The target was a thioredoxin family protein from a Gemmatimonadota bacterium.

Target sequence: MADIELVFFCGCPHVDSARAHLREALNAAGRQDGWTEIDLDAPGVPDRVRDCPSPTVLVDGRDVEGPASGVVGRSCRMGGAPSVHTILRALEPVR

Starting nanobody (VHH), numbered sequentially along the chain: DVQLVESGGGLVQPGGSLRLSCAASESFLSKPNMAWYRQGPGEQRELVAVILSDGRGYYADSVKGRFTISRDNAKNMVYLLMSNLRPEDTAVYYCNRIFAPPWGQGTQVTVSS

Predicted structure:
């Protein structure tokens, strides 16, 4: 079962889109489970996500958009939220 | 027992079009979410397009605007209309319920000038 996390900060205009895309992708994958939300402005943010931009969707700790983007925490992605297809591809069972 | 048979592949020139078909051997009690995948020579399998039971489709960026997935639930058919084909679309194309093994034999699409 894949572990899914949404890393965000509340001022990012794309966070609601990320939630909508996640819900749709999980529905399309036949999953009823949810995801963990990590607010970059909250205390105790794990080191492993500290530099993620908002929004970032992680599946098993890996950014569904891949590692190509620069890692600059507390920035809002100019391309917006990952697409439903991008999330679905990452949800495919792999080793 | 559900069998999925892909067809409609072939050799086409760049810029050409093909329509792939996916036939199920029996009707579904629920209308499952279906997908087309492809695997090129020496490449990992790629999720190309997904169609939901209500007909909404989602596409890989590499094919968006050129490919259209559709379904005819009365006939237990799923289609992939491929337009403006490019050499990089060359692959064996597979249809299945999303994430489901085992894979069928697929249908070969070859785009070459």
């Amino acid at each position: 079962m894949a572990d899914i996390e949404l890393v965000f900060f509340c001022g990012c205009p794309h966070v609601d889109s990320a939630r909508a895309h996640l819900r749709e992708a999980l529905n399309a994958a036949g999953r009823q489970d949810g995801w963990t939300e990590i607010d970059l402005d909250a205390p105790g943010v794990p080191d492993r996500v500290r530099d993620c931009p908002s929004p970032t969707v992680l599946v098993d700790g890996r950014d569904v958009e891949g590692p190509a983007s620069g890692v600059v925490g507390r920035s809002c992605r100019m391309g917006g939220a990952p697409s439903v297809h991008t999330i679905l591809r990452a949800l495919e069972p792999v080793r | 027992d559900v069998q999925l048979v892909e067809s409609g592949g072939g050799l086409v020139q760049p810029g050409g079009s093909l329509r792939l078909s996916c036939a199920a051997s029996e009707s579904f009690l629920s209308k499952p979410n279906m997908a087309w995948y492809r695997q090129g020579p020496g490449e990992q399998r790629e999720l190309v397009a997904v169609i939901l039971s209500d007909g909404r489709g989602y596409y890989a960026d590499s094919v968006k605007g050129r490919f259209t997935i559709s379904r005819d639930n009365a006939k237990n058919m799923v289609y992939l209309l491929m337009s403006n084909l490019r050499p990089e679309d060359t692959a064996v194309y597979y249809c299945n319920r999303i994430f489901a093994p085992p894979w069928g034999q697929g249908t070969q699409v070859t785009v070459s000038s």

All structures and effects on binding described here came from computation, not experiment.

The first round made the change Y58H in the binder's CDR2, where the tyrosine hydrogen-bonded to the target's E24 and packed against its V84. With this change applied, predicted binding went up. Histidine kept both interactions and also packed against E24, while the binder's L52 and I98 gained contact with the target's E24 and A28, respectively. A compact polar ring probably fitted more closely beside the glutamate. This design became the template, the best so far and the basis for further changes.

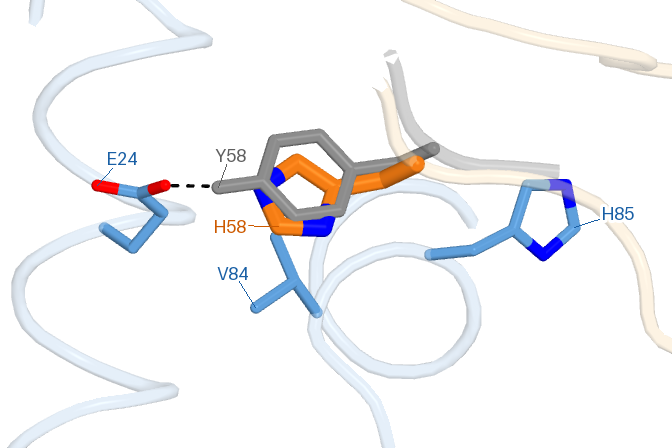
Y58H with the target's E24, V84 and H85; close-ups show the old side chain in gray, the new one in orange and target residues in blue. Here and below, any dashes link polar atoms that lie close in one sampled model; the description keeps to bonds found in a majority of the models.

Round two tried R56N+Y59D in CDR2. R56 formed a salt bridge with the target's E24, and Y59 only grazed its H85. Once these changes were made, the binder was predicted to grip far more loosely than the template. N56 hardly reached E24, D59 stayed peripheral, and the binder's D54 now lay near E24. Trading an attraction for a repulsion between acids was a likely cost, though neither change was tested alone.

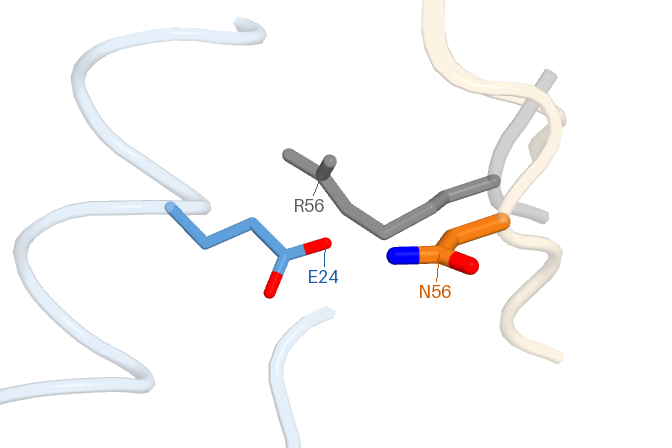
R56N with the target's E24.

Round three combined Y59F+F99I. Y59 had little contact, whereas F99 in CDR3 lay against the target's A29, L88, L91, E92 and P93. On this prediction, the pair made binding much weaker. F59 still only brushed H85, I99 kept just A29 and P93, and the binder's I98 lost the target's L88. Isoleucine seemed too small to cover the largely hydrophobic patch that the ring had spanned.

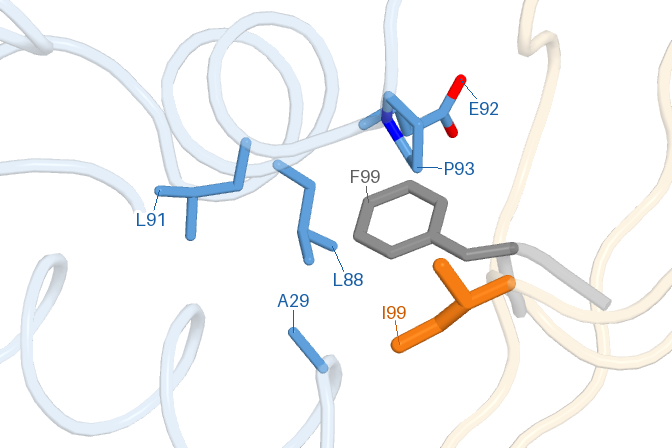
F99I with the target's A29, L88, L91, E92 and P93.

In round four, H58Y+I98M restored the tyrosine beside the target's E24 and V84 and replaced a CDR3 isoleucine that rested on its A28 and L88. Predicted binding fell sharply. Y58 kept the hydrogen bond and added H85, but M98 touched only L88, and the binder's L47 exchanged the target's L88 for R89. Undoing the first round's gain probably explained some of the loss, leaving methionine's share uncertain.

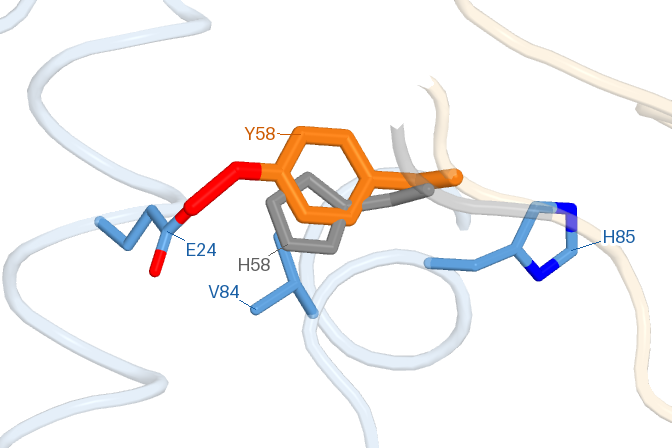
H58Y with the target's E24, V84 and H85.

Round five made L29I in CDR1, at a leucine with no lasting target contact. The modelled grip was about as tight as the template's. Isoleucine made no steady contact either, as might be expected of a conservative swap away from the interface, and it was not kept.

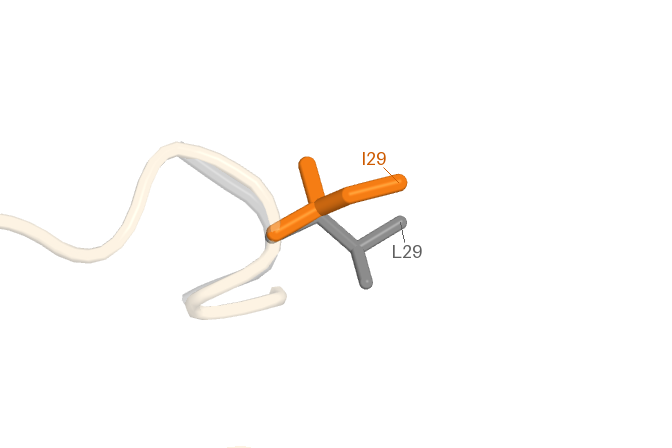
L29I, with no target residue near enough to draw.

Round six tested L52Y in CDR2, where leucine packed against the target's E24 and A28. The prediction was for much weaker binding. The variant could not be placed on the target with confidence, so its contacts were unknown. A long, rigid ring may have been hard to accommodate against this helix.

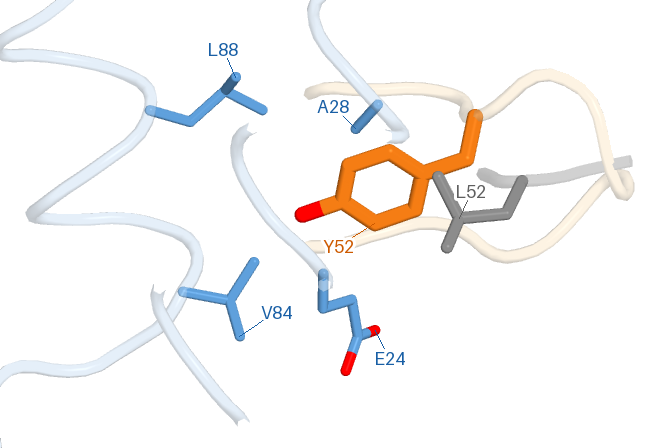
L52Y with the target's E24, A28, V84 and L88.

Round seven paired N33M+H58Q. N33 in CDR1 hydrogen-bonded to the target's backbone at N27 and A28, while H58 engaged its E24 and V84. With both applied, predicted binding dropped steeply. M33 packed on E24, A28 and V84, and Q58 bonded to the backbone of V84 and H85 instead of to E24. The binder's R56 lost its salt bridge, and its V50 moved from the target's L88 to H85. The binder appeared to have shifted, gaining contacts that did not make up for its former polar anchors.

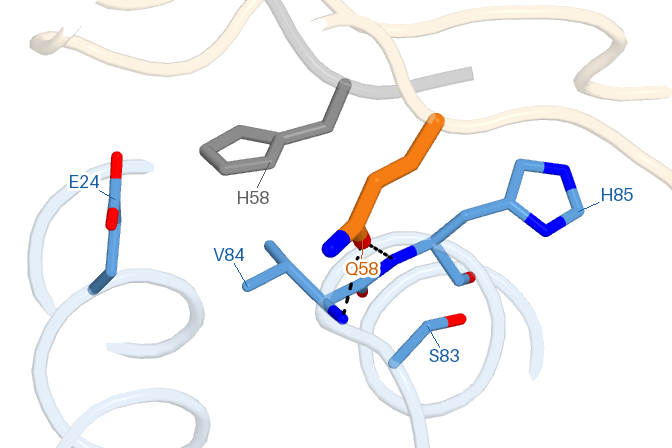
H58Q with the target's E24, S83, V84 and H85.

Round eight made V50N+I98V. V50 in CDR2 touched the target's L88, and I98 touched both A28 and L88. The binder was predicted to hold on far more loosely, and no reliable bound structure emerged. Placing a polar amide against a leucine could have been costly, but this pair alone could not separate that from the shortening at 98.

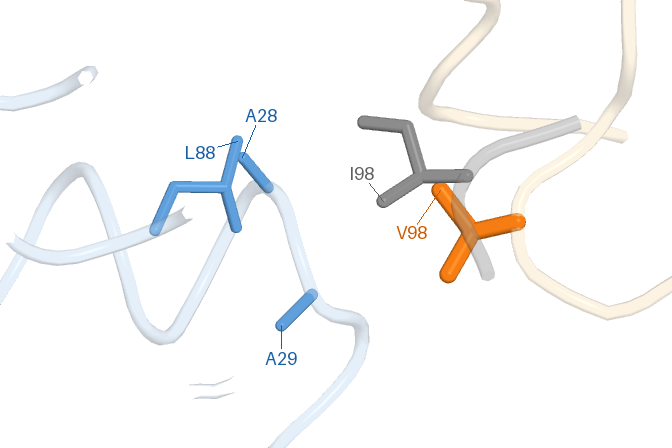
I98V laid onto the template's pose, with the target's A28, A29 and L88.

Round nine tried L52E+I98F, replacing the leucine on the target's E24 and A28 and the isoleucine on its A28 and L88. Computed binding became much weaker, again without a trustworthy pose. Glutamate would have put a negative charge near E24, and phenylalanine might have crowded the space beside the binder's F99. Either could have been responsible.

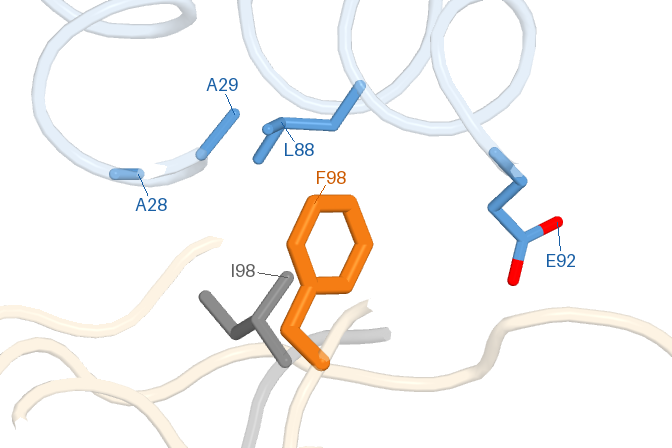
I98F with the target's A28, A29, L88 and E92.

Round ten introduced S30P+P101R, in CDR1 and CDR3, where neither residue touched the target consistently. Predicted binding went up. The new residues made no steady contact either, so contacts did not explain the gain. Moving a proline into one loop and out of another may have altered their shape or flexibility. Both changes joined Y58H in the template.

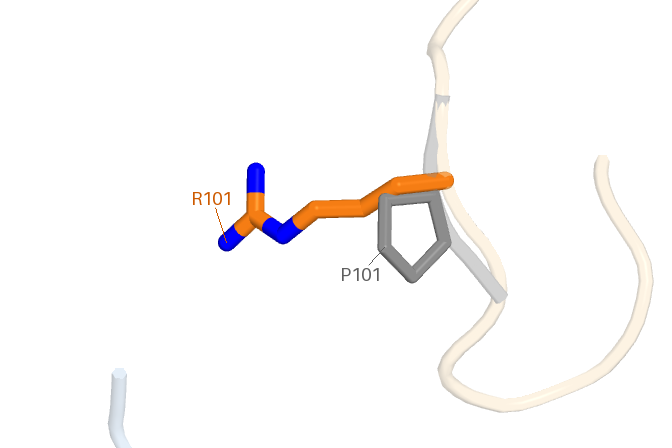
P101R, with no target residue near enough to draw.

Round eleven made F99Y, adding a hydroxyl to the ring that covered the target's A29, L88, L91, E92 and P93. The predicted grip roughly matched the template's. Tyrosine preserved that packing and hydrogen-bonded to the backbone of L88, while the binder's I98 lost A28. The ring seemed to do the work, with no net benefit from the extra bond, and F99 stayed.

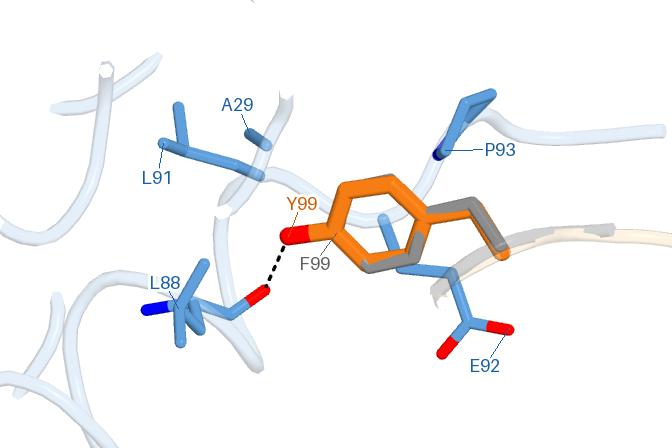
F99Y with the target's A29, L88, L91, E92 and P93.

Round twelve combined H58W+F99I, altering both the histidine at the target's E24 and V84 and the ring on its patch around L88 and L91. On this prediction, binding was far weaker, and the binder's placement was uncertain. Tryptophan may have been too bulky, but isoleucine at 99 had already appeared in a large loss, so the blame could not be assigned.

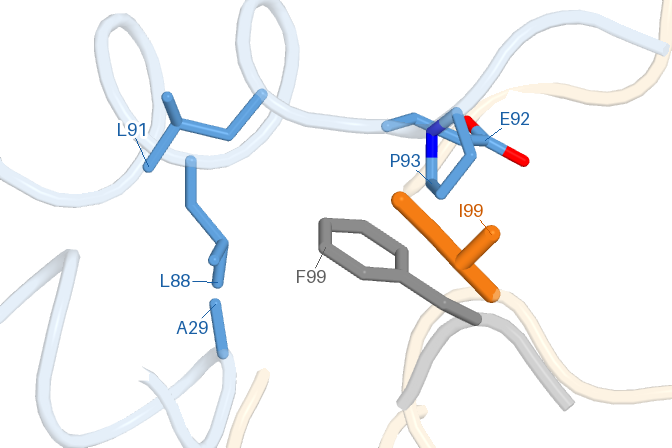
F99I laid onto the template's pose, with the target's A29, L88, L91, E92 and P93.

Round thirteen tested F99P alone, at the phenylalanine spanning the target's A29, L88, L91, E92 and P93. Predicted binding went down. Proline only skimmed E92. The binder's I98 moved from A28 toward A29 and E92, and its Y37 reached the target's V94, but these contacts apparently could not replace a broad aromatic surface.

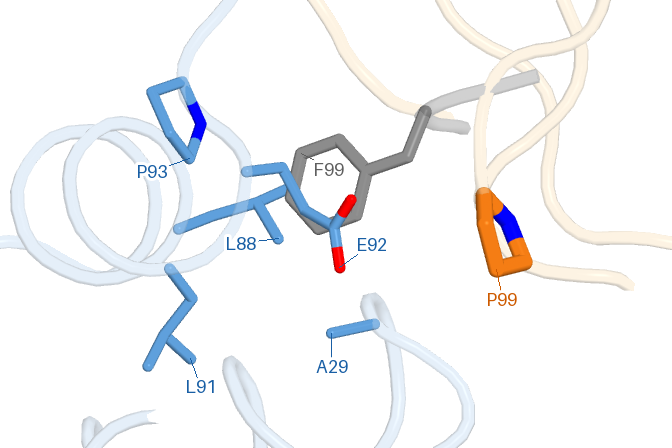
F99P with the target's A29, L88, L91, E92 and P93.

Round fourteen made Y59W+I98M, at the tyrosine that grazed the target's H85 and the isoleucine on its A28 and L88. The modelled grip was much looser than the template's. The new residues touched the same partners, although the binder's N33 lost its bond to the backbone of N27. So small a difference in contacts did not readily explain so large a drop.

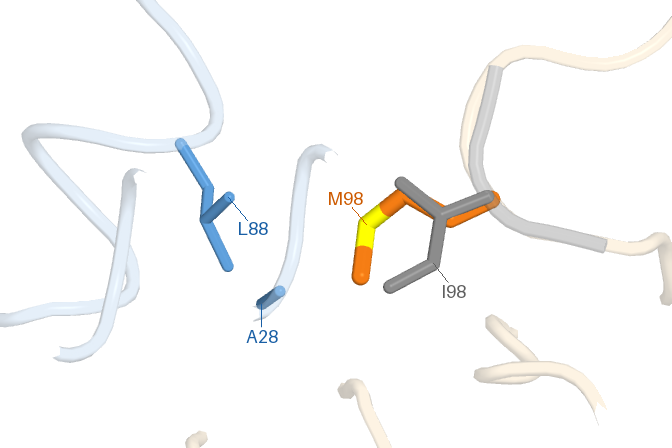
I98M with the target's A28 and L88.

Round fifteen changed the same positions with Y59E+I98V, again starting from light contact with the target's H85 and packing on its A28 and L88. This pair was predicted to make binding stronger. E59 stayed marginal, V98 only brushed A28, A29 and L88, and the binder's framework residue L47 gained the target's R89. A smaller residue at 98 may have let the binder settle, or glutamate may have suited the area around H85 and R89. Both changes entered the template. Valine's acceptance here also cast suspicion on V50N in round eight.

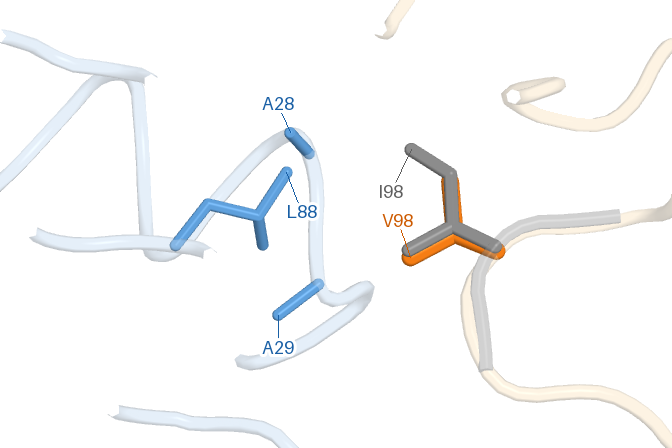
I98V with the target's A28, A29 and L88.

Round sixteen tried L52R+R56L, swapping the leucine on the target's E24 and A28 with the arginine that paired with E24. Predicted binding fell a long way. R52 kept the packing and formed its own salt bridge to E24, but L56 scarcely touched that residue, and the binder's L47 lost R89. The placement of the charge evidently mattered, perhaps because arginine fitted poorly in the leucine's space.

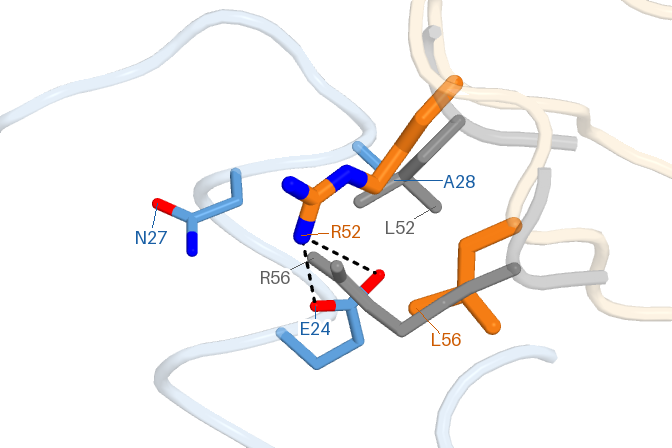
L52R+R56L with the target's E24, N27 and A28.

Round seventeen made H58F, where histidine hydrogen-bonded to the target's E24 and packed on E24 and V84. The binder was predicted to grip more loosely than the template. Phenylalanine retained only V84, and the binder's L52 also lost E24. Unlike histidine and tyrosine, this ring had no hydrogen-bond donor to offer the glutamate, which probably explained the loss.

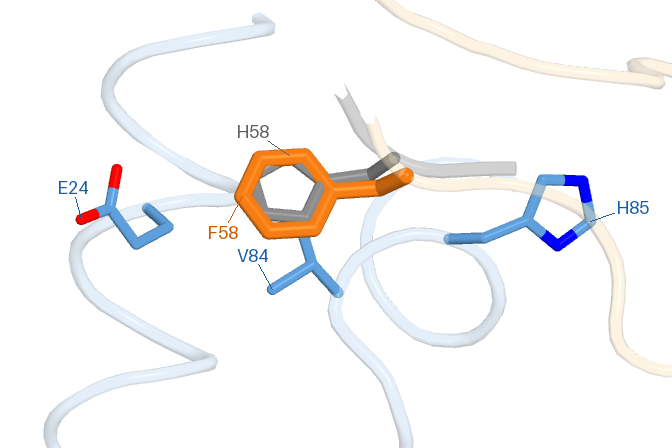
H58F with the target's E24, V84 and H85.

Round eighteen paired N33H+V50D. N33 bonded to the target's backbone at N27 and A28, and V50 packed on its L88. Computed binding was much weaker, with no dependable pose. Burying an acid against leucine would be unfavorable, and histidine might not have reproduced the amide's bonding geometry, but the two effects were not separated.

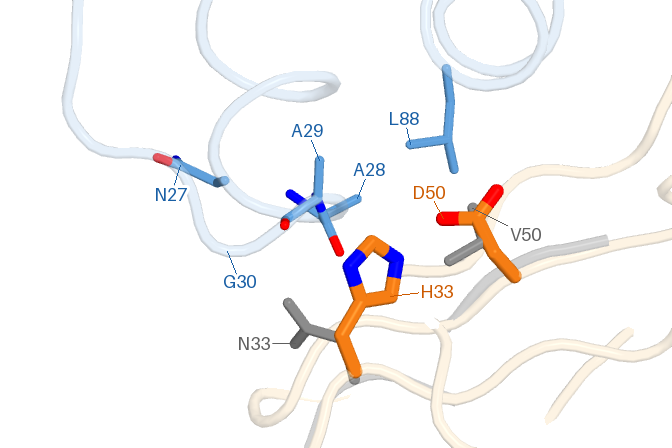
N33H+V50D laid onto the template's pose, with the target's N27, A28, A29, G30 and L88.

The best design overall was the template from round fifteen, carrying S30P+Y58H+Y59E+I98V+P101R. Its predicted binding was far better than the starting nanobody's, with moderate confidence in the modelled interface.

Final sequence: DVQLVESGGGLVQPGGSLRLSCAASESFLPKPNMAWYRQGPGEQRELVAVILSDGRGHEADSVKGRFTISRDNAKNMVYLLMSNLRPEDTAVYYCNRVFARPWGQGTQVTVSS

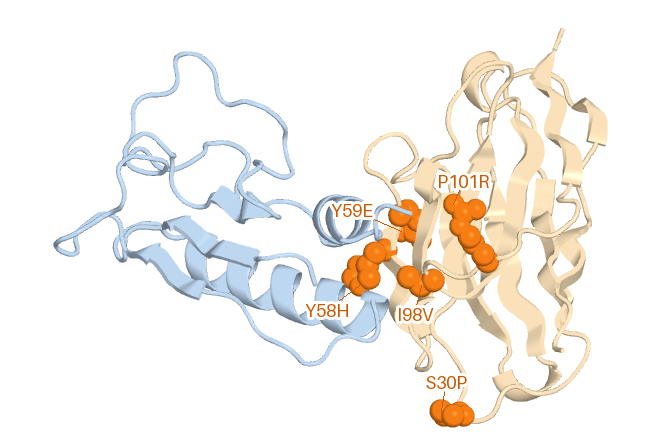
The final complex, with the target in pale blue, the binder in pale orange and side chains that differ from the start as orange spheres.

The predictions favored a binder that met the target's E24 with an arginine at 56, a compact hydrogen-bonding histidine at 58 and a leucine at 52. They favored an aromatic ring at 99, phenylalanine or tyrosine, across the target's A29, L88, L91, E92 and P93, with a small hydrophobic residue at 50 against L88. The binder's N33 anchored the target's backbone at N27 and A28. Its R45 paired with E92, and its L47 and A60 rested on H85, although those three were never varied. P30 with R101, and E59 with V98, were favored only as pairs.

The predictions argued against removing the ring at 99, losing the hydrogen-bond donor at 58 or putting tyrosine at 52. With less certainty, since these changes came in pairs, they also disfavored moving or removing the charge at 56, an acid at 52, polar residues at 50, replacing N33, and methionine or phenylalanine at 98.